# Antibody design against a PepSY domain-containing protein

The target is a PepSY domain-containing protein from Hyphomicrobiales.

Target sequence (residues named without a prefix): MASPTCTKEPQEKWLSEETMKQQIAEMGFKNIKVFKKTTSGCYEIYGYNKDGKKAEVYFNPVTGEIVENNVD

Starting antibody Fv (heavy chain H:, light chain L:, each numbered sequentially): VH: EVQLVESGGGLVQPGGSLRLSCAASEFTDSNYAMSWVRQAPGKGLEWVSVIQLDVDTKYADSVKGRFTISRDSSKNTLYLQMNSLRAEDTAVYYCARPGYYDNFEYWGQGTLVTVSS VL: DIQMTQPPSPLFASVGDRVTITCRASQSIYEFLAWYQQKPGKAPKLLIYKADELESGVPSRFSGSGSETEFTLTISSLQPDDFATYYCQQTLDLLFTFGQGTKVEIK

This is the structural model for those sequences.
């Protein structure tokens, strides 16, 4: 199973964690339990979407766009 | 199936240098991360370094400033340049490839580095 | 750095025993934990990822549980092929760290 690849840009071009977290909150994600960088070039969160469902979400750290959204 | 083969190990004196290589049998654009993990004789596993995207590198404190990880994606080859070697660097060196949750799915069979007078 | 601690080695067991190996993290790593099996002269082999997910091809007698800081690997009925050393690894922080290993030996 291959990991999702979000960007091939080096980390110096990534949105800051503060900016990414702000954008994640603006999307309606709440109660973020995990915020990490992945070896496949993503920001990954583990938390809850606006509907209160558990979600594991991968973001392109350059654009802030969702690449993969896994909801329970 | 991904196969990883390390080479370049051998006997080297303290203060010396050695370059390890890891050849991958196939290359995918979806995962550019590769890692070195070492194991001293009779001891446990110790993570050494990871590279992602050819330029984003991280090192264990024990090797920072002495070891340099690099990758030649055109040759599907990972390198570990080891300088200022010490007796405590004696180990089998494995290359490994992170998977979906950054666990190490694929491992080579290792190459032995012995640092001794 | 996140430190991973495994209980003193070796752990003595007999074929057919239920074997439980524990691993503790110095801070919460949520479910970002992997388990590896290693036999002498061989590379480590991934058994469990994300704390409780069984890697393809691993026998179902292996299972993982736990979250946050305390994790267990369980072998429900030890087989002769299972005498080996087992390592946990945190995968939350990309400065990866392994536990010291727990060697399962014949009693």
């Amino acid at each position: 199973m291959a990991s999702p690849t979000c960007t091939k840009e080096p980390q110096e071009k990534w949105l800051s964690e503060e900016t990414m977290k702000q954008q994640i909150a603006e999307m309606g994600f709440k109660n973020i339990k995990v915020f990490k960088k992945t070896t496949s070039g993503c920001y990954e969160i583990y938390g809850y979407n606006k509907d209160g469902k558990k979600a594991e979400v991968y973001f392109n750290p350059v654009t802030g766009e969702i690449v993969e959204n896994n909801v329970d | 199936e991904v196969q990883l083969v390390e080479s370049g190990g051998g006997l080297v004196q303290p203060g010396g240098s050695l370059r390890l290589s890891c050849a991958a049998s196939e290359f995918t654009d979806s995962n550019y991360a590769m890692s070195w993990v070492r194991q001293a004789p009779g001891k446990g596993l110790e993570w050494v370094s990871v590279i992602q995207l050819d330029v984003d590198t991280k090192y264990a404190d024990s090797v920072k400033g002495r070891f340099t990880i690099s990758r030649d994606s055109s040759k599907n080859t990972l390198y570990l340049q080891m300088n200022s070697l010490r007796a405590e660097d004696t180990a089998v060196y494995y290359c490994a490839r992170p998977g979906y949750y950054d666990n190490f799915e694929y491992w080579g069979q290792g190459t032995l580095v012995t640092v001794s007078s | 750095d996140i430190q991973m601690t495994q209980p003193p080695s070796p752990l003595f067991a007999s074929v057919g025993d239920r074997v439980t190996i524990t691993c503790r993290a110095s801070q919460s790593i949520y479910e970002f934990l992997a388990w590896y099996q290693q036999k002498p002269g061989k590379a480590p082999k991934l058994l469990i990822y994300k704390a409780d997910e069984l890697e393809s091809g691993v026998p179902s007698r292996f299972s993982g549980s736990g979250s946050e800081t305390e994790f267990t690997l369980t072998i429900s009925s030890l087989q002769p092929d299972d005498f080996a050393t087992y390592y946990c690894q945190q995968t939350l922080d990309l400065l990866f760290t392994f536990g010291q290993g727990t060697k399962v030996e014949i009693k």

All structures and effects on binding described here are computed predictions, not laboratory measurements.

## Trial 1

Problem: In CDR-H3, H:Tyr101 grazes Ser3, Glu56 and Tyr58, while H:Asp102 forms a salt bridge with Lys36 and hydrogen bonds with Thr39. What follows from changing H:Tyr101 to Asn and H:Asp102 to Trp?

Solution: The modelled interface deteriorates sharply, with no reliable binding arrangement. Losing the charge pair is a plausible cause, though either replacement could contribute.

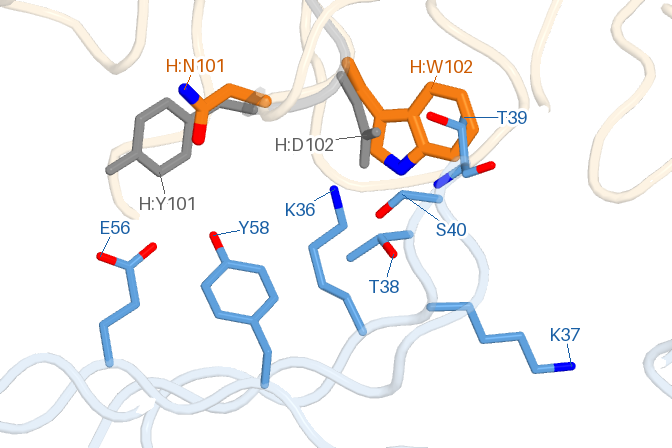
H:Tyr101 to Asn and H:Asp102 to Trp are overlaid on the earlier pose, with old side chains gray, new ones orange, and target residues including Lys36, Thr39 and Tyr58 blue. The close-ups each come from a single predicted structure, whose polar contacts are dashed; a bond that most other predictions lack is treated as absent in the text.

## Trial 2

Problem: H:Ala33 in CDR-H1 rests against Thr39. H:Asp56 in CDR-H2 contacts Pro10 and Gln11, hydrogen bonding to the latter's backbone. What do H:Ala33 to Leu and H:Asp56 to Pro do?

Solution: Together they make the modelled interface deteriorate severely, and the antibody cannot be placed with confidence. Leucine may crowd Thr39, or proline may distort its loop.

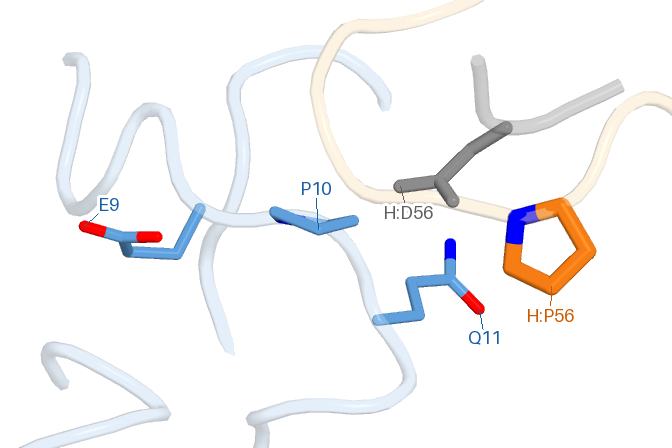
H:Asp56 to Pro is overlaid on the earlier pose near Pro10 and Gln11.

## Trial 3

Problem: What if the only replacement is H:Asp56 to Ser, beside Pro10 and Gln11?

Solution: The modelled interface improves, and this design becomes the baseline. Serine only brushes Gln11, but H:Leu53 gains contacts with Thr5 and Ser40 and a backbone-to-backbone hydrogen bond with Thr39. H:Gln52 loses its bond to Thr38, and H:Val55 leaves Pro10. A smaller residue probably lets CDR-H2 settle more favorably.

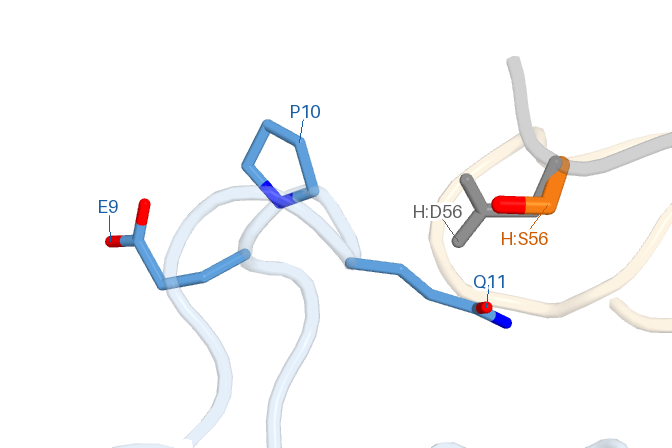
H:Asp56 to Ser is shown with Glu9, Pro10 and Gln11.

## Trial 4

Problem: In the baseline, L:Lys50 of CDR-L2 lightly touches Tyr46 and Glu56. How does L:Lys50 to Ile fare?

Solution: The modelled interface deteriorates. Isoleucine makes no lasting contact, and the links from H:Asp54 to Gln11, H:Pro98 to Thr39 and L:Phe32 to Tyr46 disappear. A positive charge near Glu56 may help even without close contact.

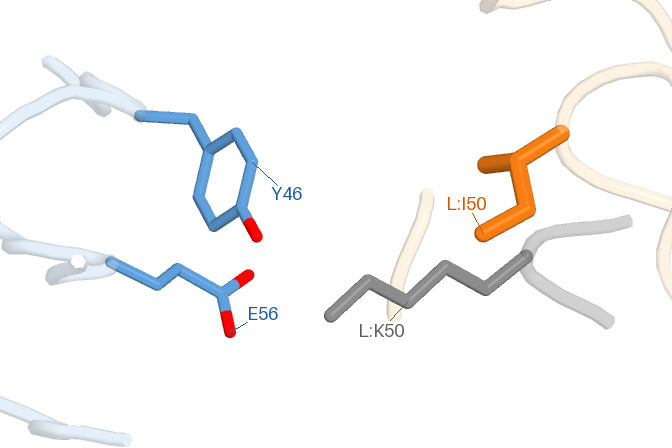
L:Lys50 to Ile is shown with Tyr46 and Glu56.

## Trial 5

Problem: H:Pro98 in CDR-H3 meets Thr39, and L:Phe32 in CDR-L1 lies against Val34, Lys36, Glu44 and Tyr46. What comes of H:Pro98 to Lys with L:Phe32 to Ser?

Solution: A large deterioration of the modelled interface follows, leaving no dependable pose. Lost aromatic packing or a long, charged side chain beside Thr39 could be responsible.

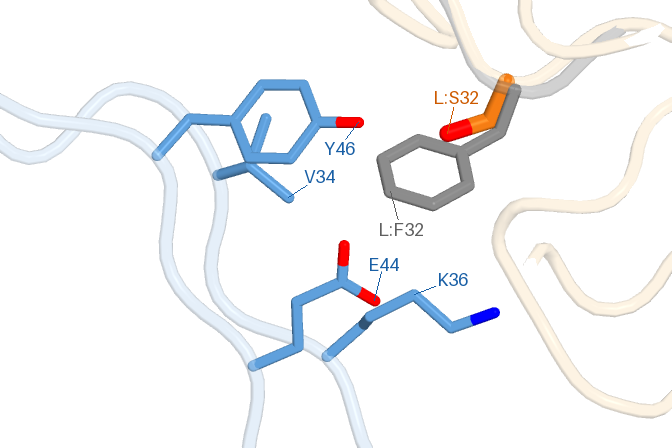
L:Phe32 to Ser is overlaid on the earlier pose near Val34, Lys36, Glu44 and Tyr46.

## Trial 6

Problem: What does L:Phe32 to Tyr do amid Val34, Lys36, Glu44 and Tyr46?

Solution: The modelled interface is essentially unchanged, so the baseline keeps phenylalanine. Tyrosine touches Val34 and Glu44 and hydrogen bonds to Glu44, which may offset its lost packing with Lys36 and Tyr46.

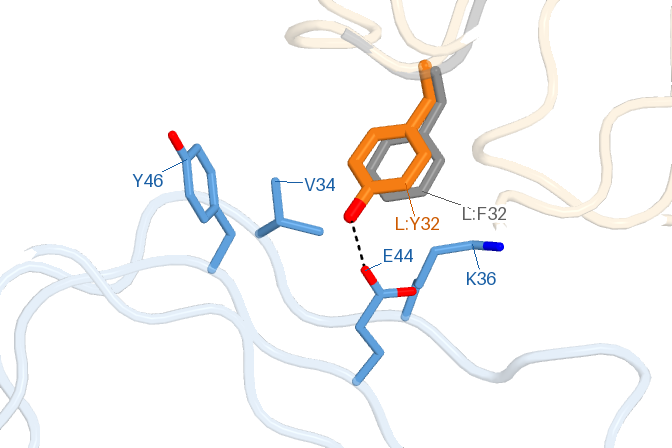
L:Phe32 to Tyr is shown with Val34, Lys36, Glu44 and Tyr46.

## Trial 7

Problem: H:Ala33 sits against Thr39. What is the effect of H:Ala33 to Ile?

Solution: The modelled interface deteriorates greatly, and no convincing pose emerges. There is probably little room beside Thr39, which would also fit the leucine result in trial 2.

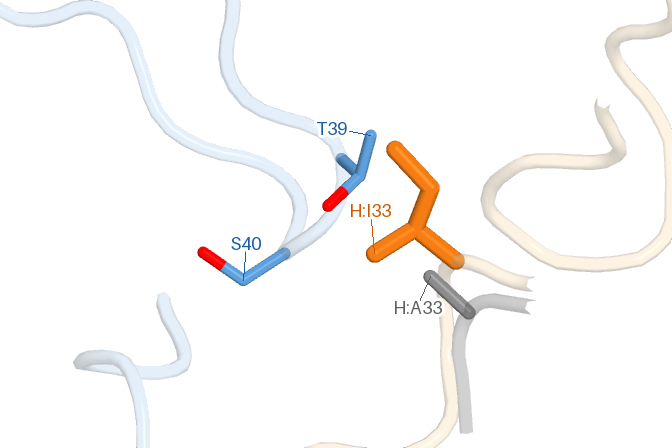
H:Ala33 to Ile is overlaid on the earlier pose near Thr39 and Ser40.

## Trial 8

Problem: The backbone of L:Thr91 in CDR-L3 hydrogen bonds to Lys36. What happens with L:Thr91 to Asp?

Solution: The result is a steep deterioration of the modelled interface. The backbone bond survives and H:Asp102 gains packing against Lys36, but the pose shifts, separating H:Leu53 from Thr39 and Ser40 and breaking the bond from H:Asp54 to Gln11. These losses apparently outweigh any added attraction to lysine.

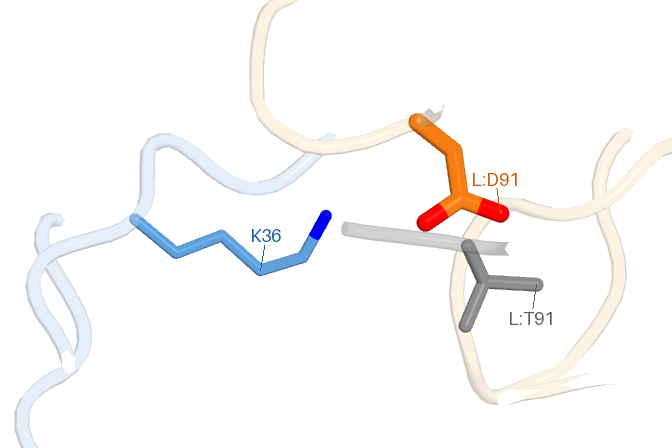
L:Thr91 to Asp is shown with Lys36.

## Trial 9

Problem: At the same contact with Lys36, what about L:Thr91 to Phe?

Solution: Here too the modelled interface deteriorates, though less. Phenylalanine keeps the backbone bond and leans on Lys36, yet the pose shifts and the same CDR-H2 contacts vanish. Threonine may help maintain the antibody's orientation.

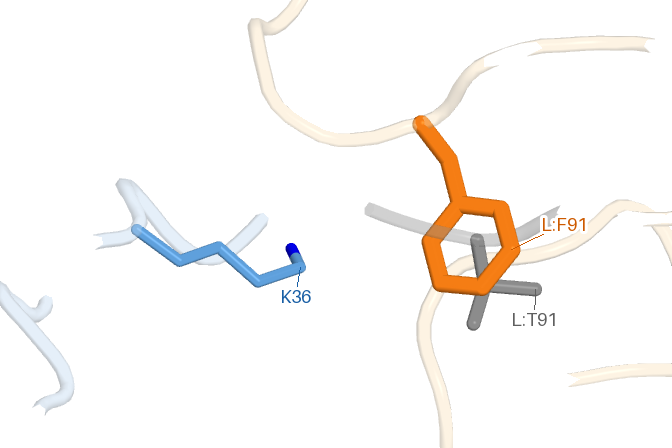
L:Thr91 to Phe is shown with Lys36.

## Trial 10

Problem: H:Ser56 just reaches Gln11. How does the design respond to H:Ser56 to Leu?

Solution: Its modelled interface deteriorates. Leucine presses against Gln11, but H:Asp54 loses its bond there and H:Leu53 loses its hold on Thr39 and Ser40. This again suggests that a small residue suits the loop.

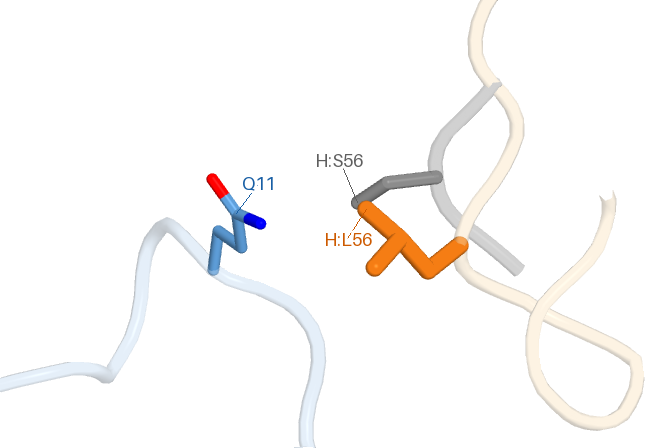
H:Ser56 to Leu is shown with Gln11.

## Trial 11

Problem: H:Ala33 touches Thr39, while L:Phe32 covers Val34, Lys36, Glu44 and Tyr46. What results from H:Ala33 to Glu plus L:Phe32 to Asp?

Solution: The modelled interface deteriorates heavily, with no trustworthy placement. Crowding at Thr39, loss of the ring and repulsion from Glu44 are all possible causes.

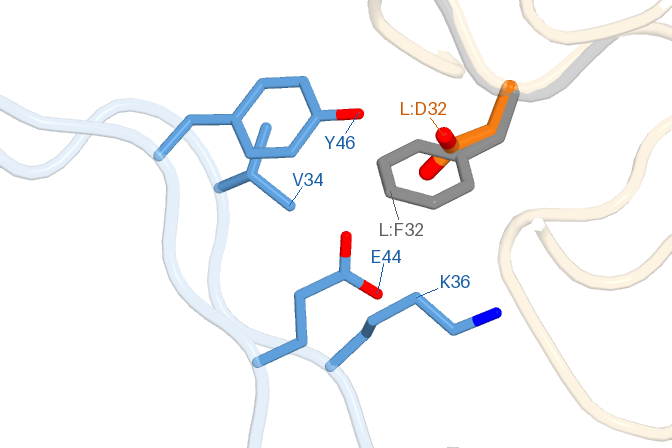
L:Phe32 to Asp is overlaid on the earlier pose near Val34, Lys36, Glu44 and Tyr46.

## Trial 12

Problem: H:Gly99 in CDR-H3 has no persistent target contact in the baseline. What does H:Gly99 to Tyr bring?

Solution: It makes the modelled interface deteriorate. Tyrosine meets Ala2 and bonds to Ser3 through its backbone, while H:Tyr101 bonds to Asn70 and L:Glu31 pairs with Lys54. However, packing is lost between H:Leu53 and Thr5, H:Tyr100 and Ser3, and L:Phe32 and Lys36, and that may matter more.

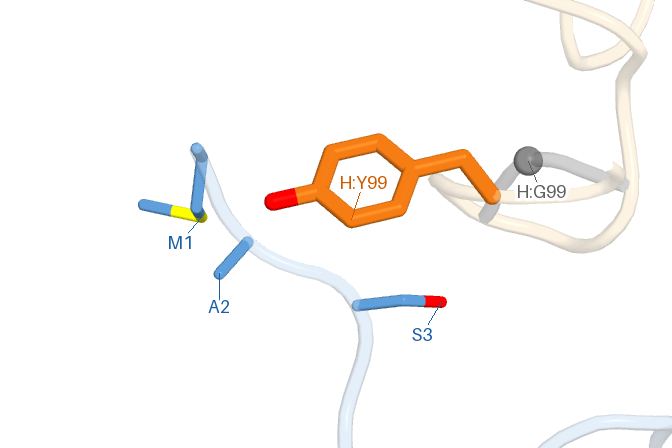
H:Gly99 to Tyr is shown with Met1, Ala2 and Ser3.

## Trial 13

Problem: H:Ser30 in CDR-H1 makes no consistent contact with the target. Where does H:Ser30 to Asn lead?

Solution: The modelled interface improves, and the replacement joins the baseline. Asparagine grazes Lys8, and H:Tyr101 gains packing against Glu68. These small changes do not clearly explain the benefit.

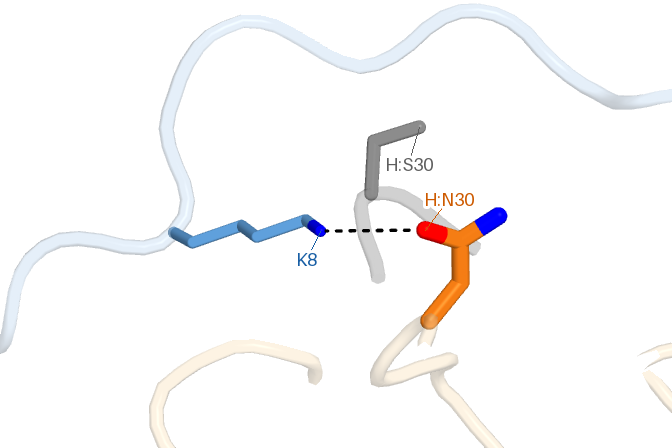
H:Ser30 to Asn is shown near Lys8, with the old binder overlaid on the new pose.

## Trial 14

Problem: H:Asp102 pairs with Lys36, touches Thr38 and Thr39, and hydrogen bonds to the side chain and backbone of Thr39. What follows from H:Asp102 to Glu?

Solution: The modelled interface deteriorates sharply. Glutamate keeps the threonine contacts but loses the salt bridge, and H:Tyr100 and H:Tyr101 exchange several contacts for others. The extra methylene probably keeps the carboxylate from serving Lys36 and Thr39 at once.

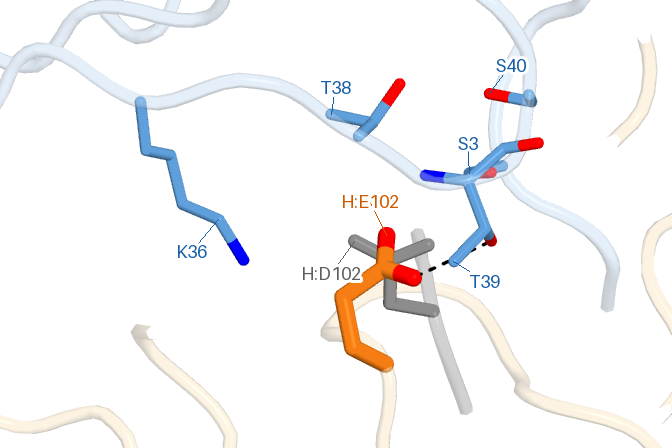
H:Asp102 to Glu is shown with Lys36, Thr38 and Thr39.

## Trial 15

Problem: H:Asp102 links Lys36 and Thr39, and L:Leu94 in CDR-L3 also touches Thr39. How do H:Asp102 to Arg and L:Leu94 to Ile fare?

Solution: With both, the modelled interface deteriorates drastically and the pose becomes uncertain. Arginine could repel Lys36, although isoleucine's share is unknown.

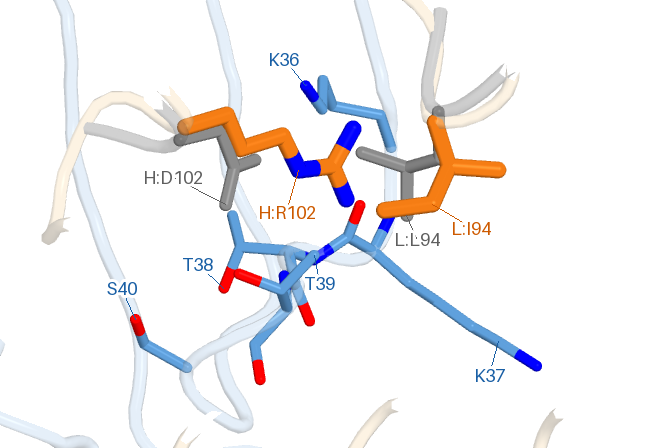
H:Asp102 to Arg and L:Leu94 to Ile are overlaid on the earlier pose near Lys36 through Ser40.

## Trial 16

Problem: L:Tyr30 in CDR-L1 lies along Lys33, Val34 and Tyr46, and L:Leu94 meets Thr39. What happens with L:Tyr30 to Ile and L:Leu94 to Gln?

Solution: Deterioration of the modelled interface is severe, and no credible arrangement appears. Removing the broad ring or making a nonpolar contact polar might explain it.

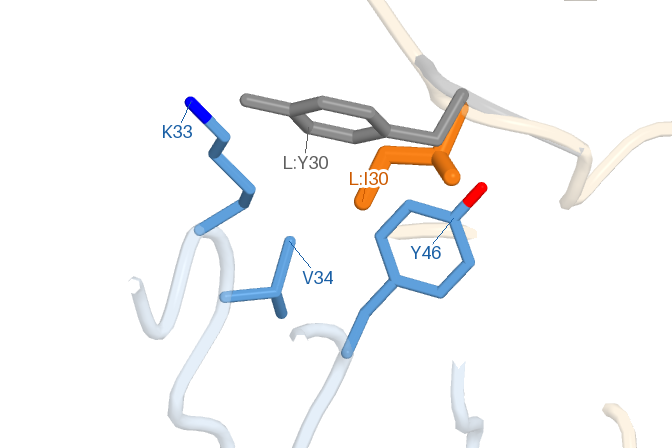
L:Tyr30 to Ile is overlaid on the earlier pose near Lys33, Val34 and Tyr46.

## Trial 17

Problem: H:Gln52 in CDR-H2 touches Thr39, while H:Tyr100 in CDR-H3 contacts Ser3, Pro4, Thr5, Cys42, Tyr58 and Glu68. What do H:Gln52 to Ala and H:Tyr100 to Phe do?

Solution: The modelled interface improves greatly, and both enter the baseline. Alanine still meets Thr39. Phenylalanine trades Ser3 for Cys6 and Ser40 while keeping the other contacts, and H:Asp54 gains contact with Trp14. The ring may sit better without its hydroxyl, and alanine may relieve crowding, but their contributions cannot be separated.

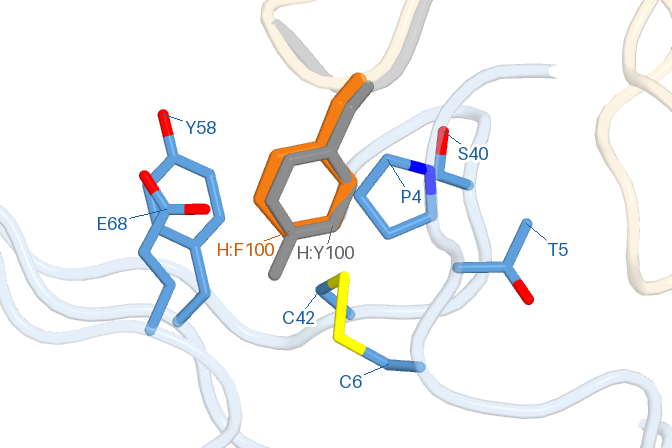
H:Tyr100 to Phe is shown with Pro4, Thr5, Cys6, Ser40, Cys42, Tyr58 and Glu68.

## What this target wants from a binder

The best design comes from trial 17 and carries H:Ser30 to Asn, H:Gln52 to Ala, H:Asp56 to Ser and H:Tyr100 to Phe. Its interface is confidently predicted and far improved over the start.

Final sequence: VH: EVQLVESGGGLVQPGGSLRLSCAASEFTDNNYAMSWVRQAPGKGLEWVSVIALDVSTKYADSVKGRFTISRDSSKNTLYLQMNSLRAEDTAVYYCARPGFYDNFEYWGQGTLVTVSS VL: DIQMTQPPSPLFASVGDRVTITCRASQSIYEFLAWYQQKPGKAPKLLIYKADELESGVPSRFSGSGSETEFTLTISSLQPDDFATYYCQQTLDLLFTFGQGTKVEIK

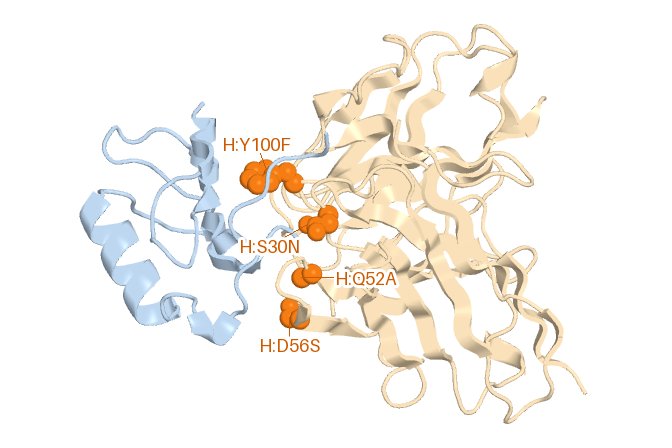
The final complex shows the target in pale blue and the binder in pale orange, with replaced side chains as orange spheres.

The predictions favor an interface centered on Lys36 and Thr39. H:Asp102 engages both, and its length appears to matter as well as its charge. Small H:Ala33 and H:Ala52 surround Thr39 together with nonpolar H:Pro98, L:Leu94 and L:Phe96. Backbone hydrogen bonds join H:Leu53 to Thr39, and L:Thr91 and L:Leu92 to Lys36.

On either side, the favored design uses aromatic rings: H:Phe100 among Pro4, Cys6, Cys42 and Tyr58, and L:Tyr30 and L:Phe32 around Tyr46. The predictions also prefer small, polar H:Ser56 near Gln11 and H:Asn30 near Lys8.

They argue against enlarging H:Ala33, H:Ser56 or H:Gly99, lengthening H:Asp102, making L:Lys50 nonpolar, or giving L:Thr91 an acidic or bulky substitute. A new local contact is often a poor trade when established contacts elsewhere are lost.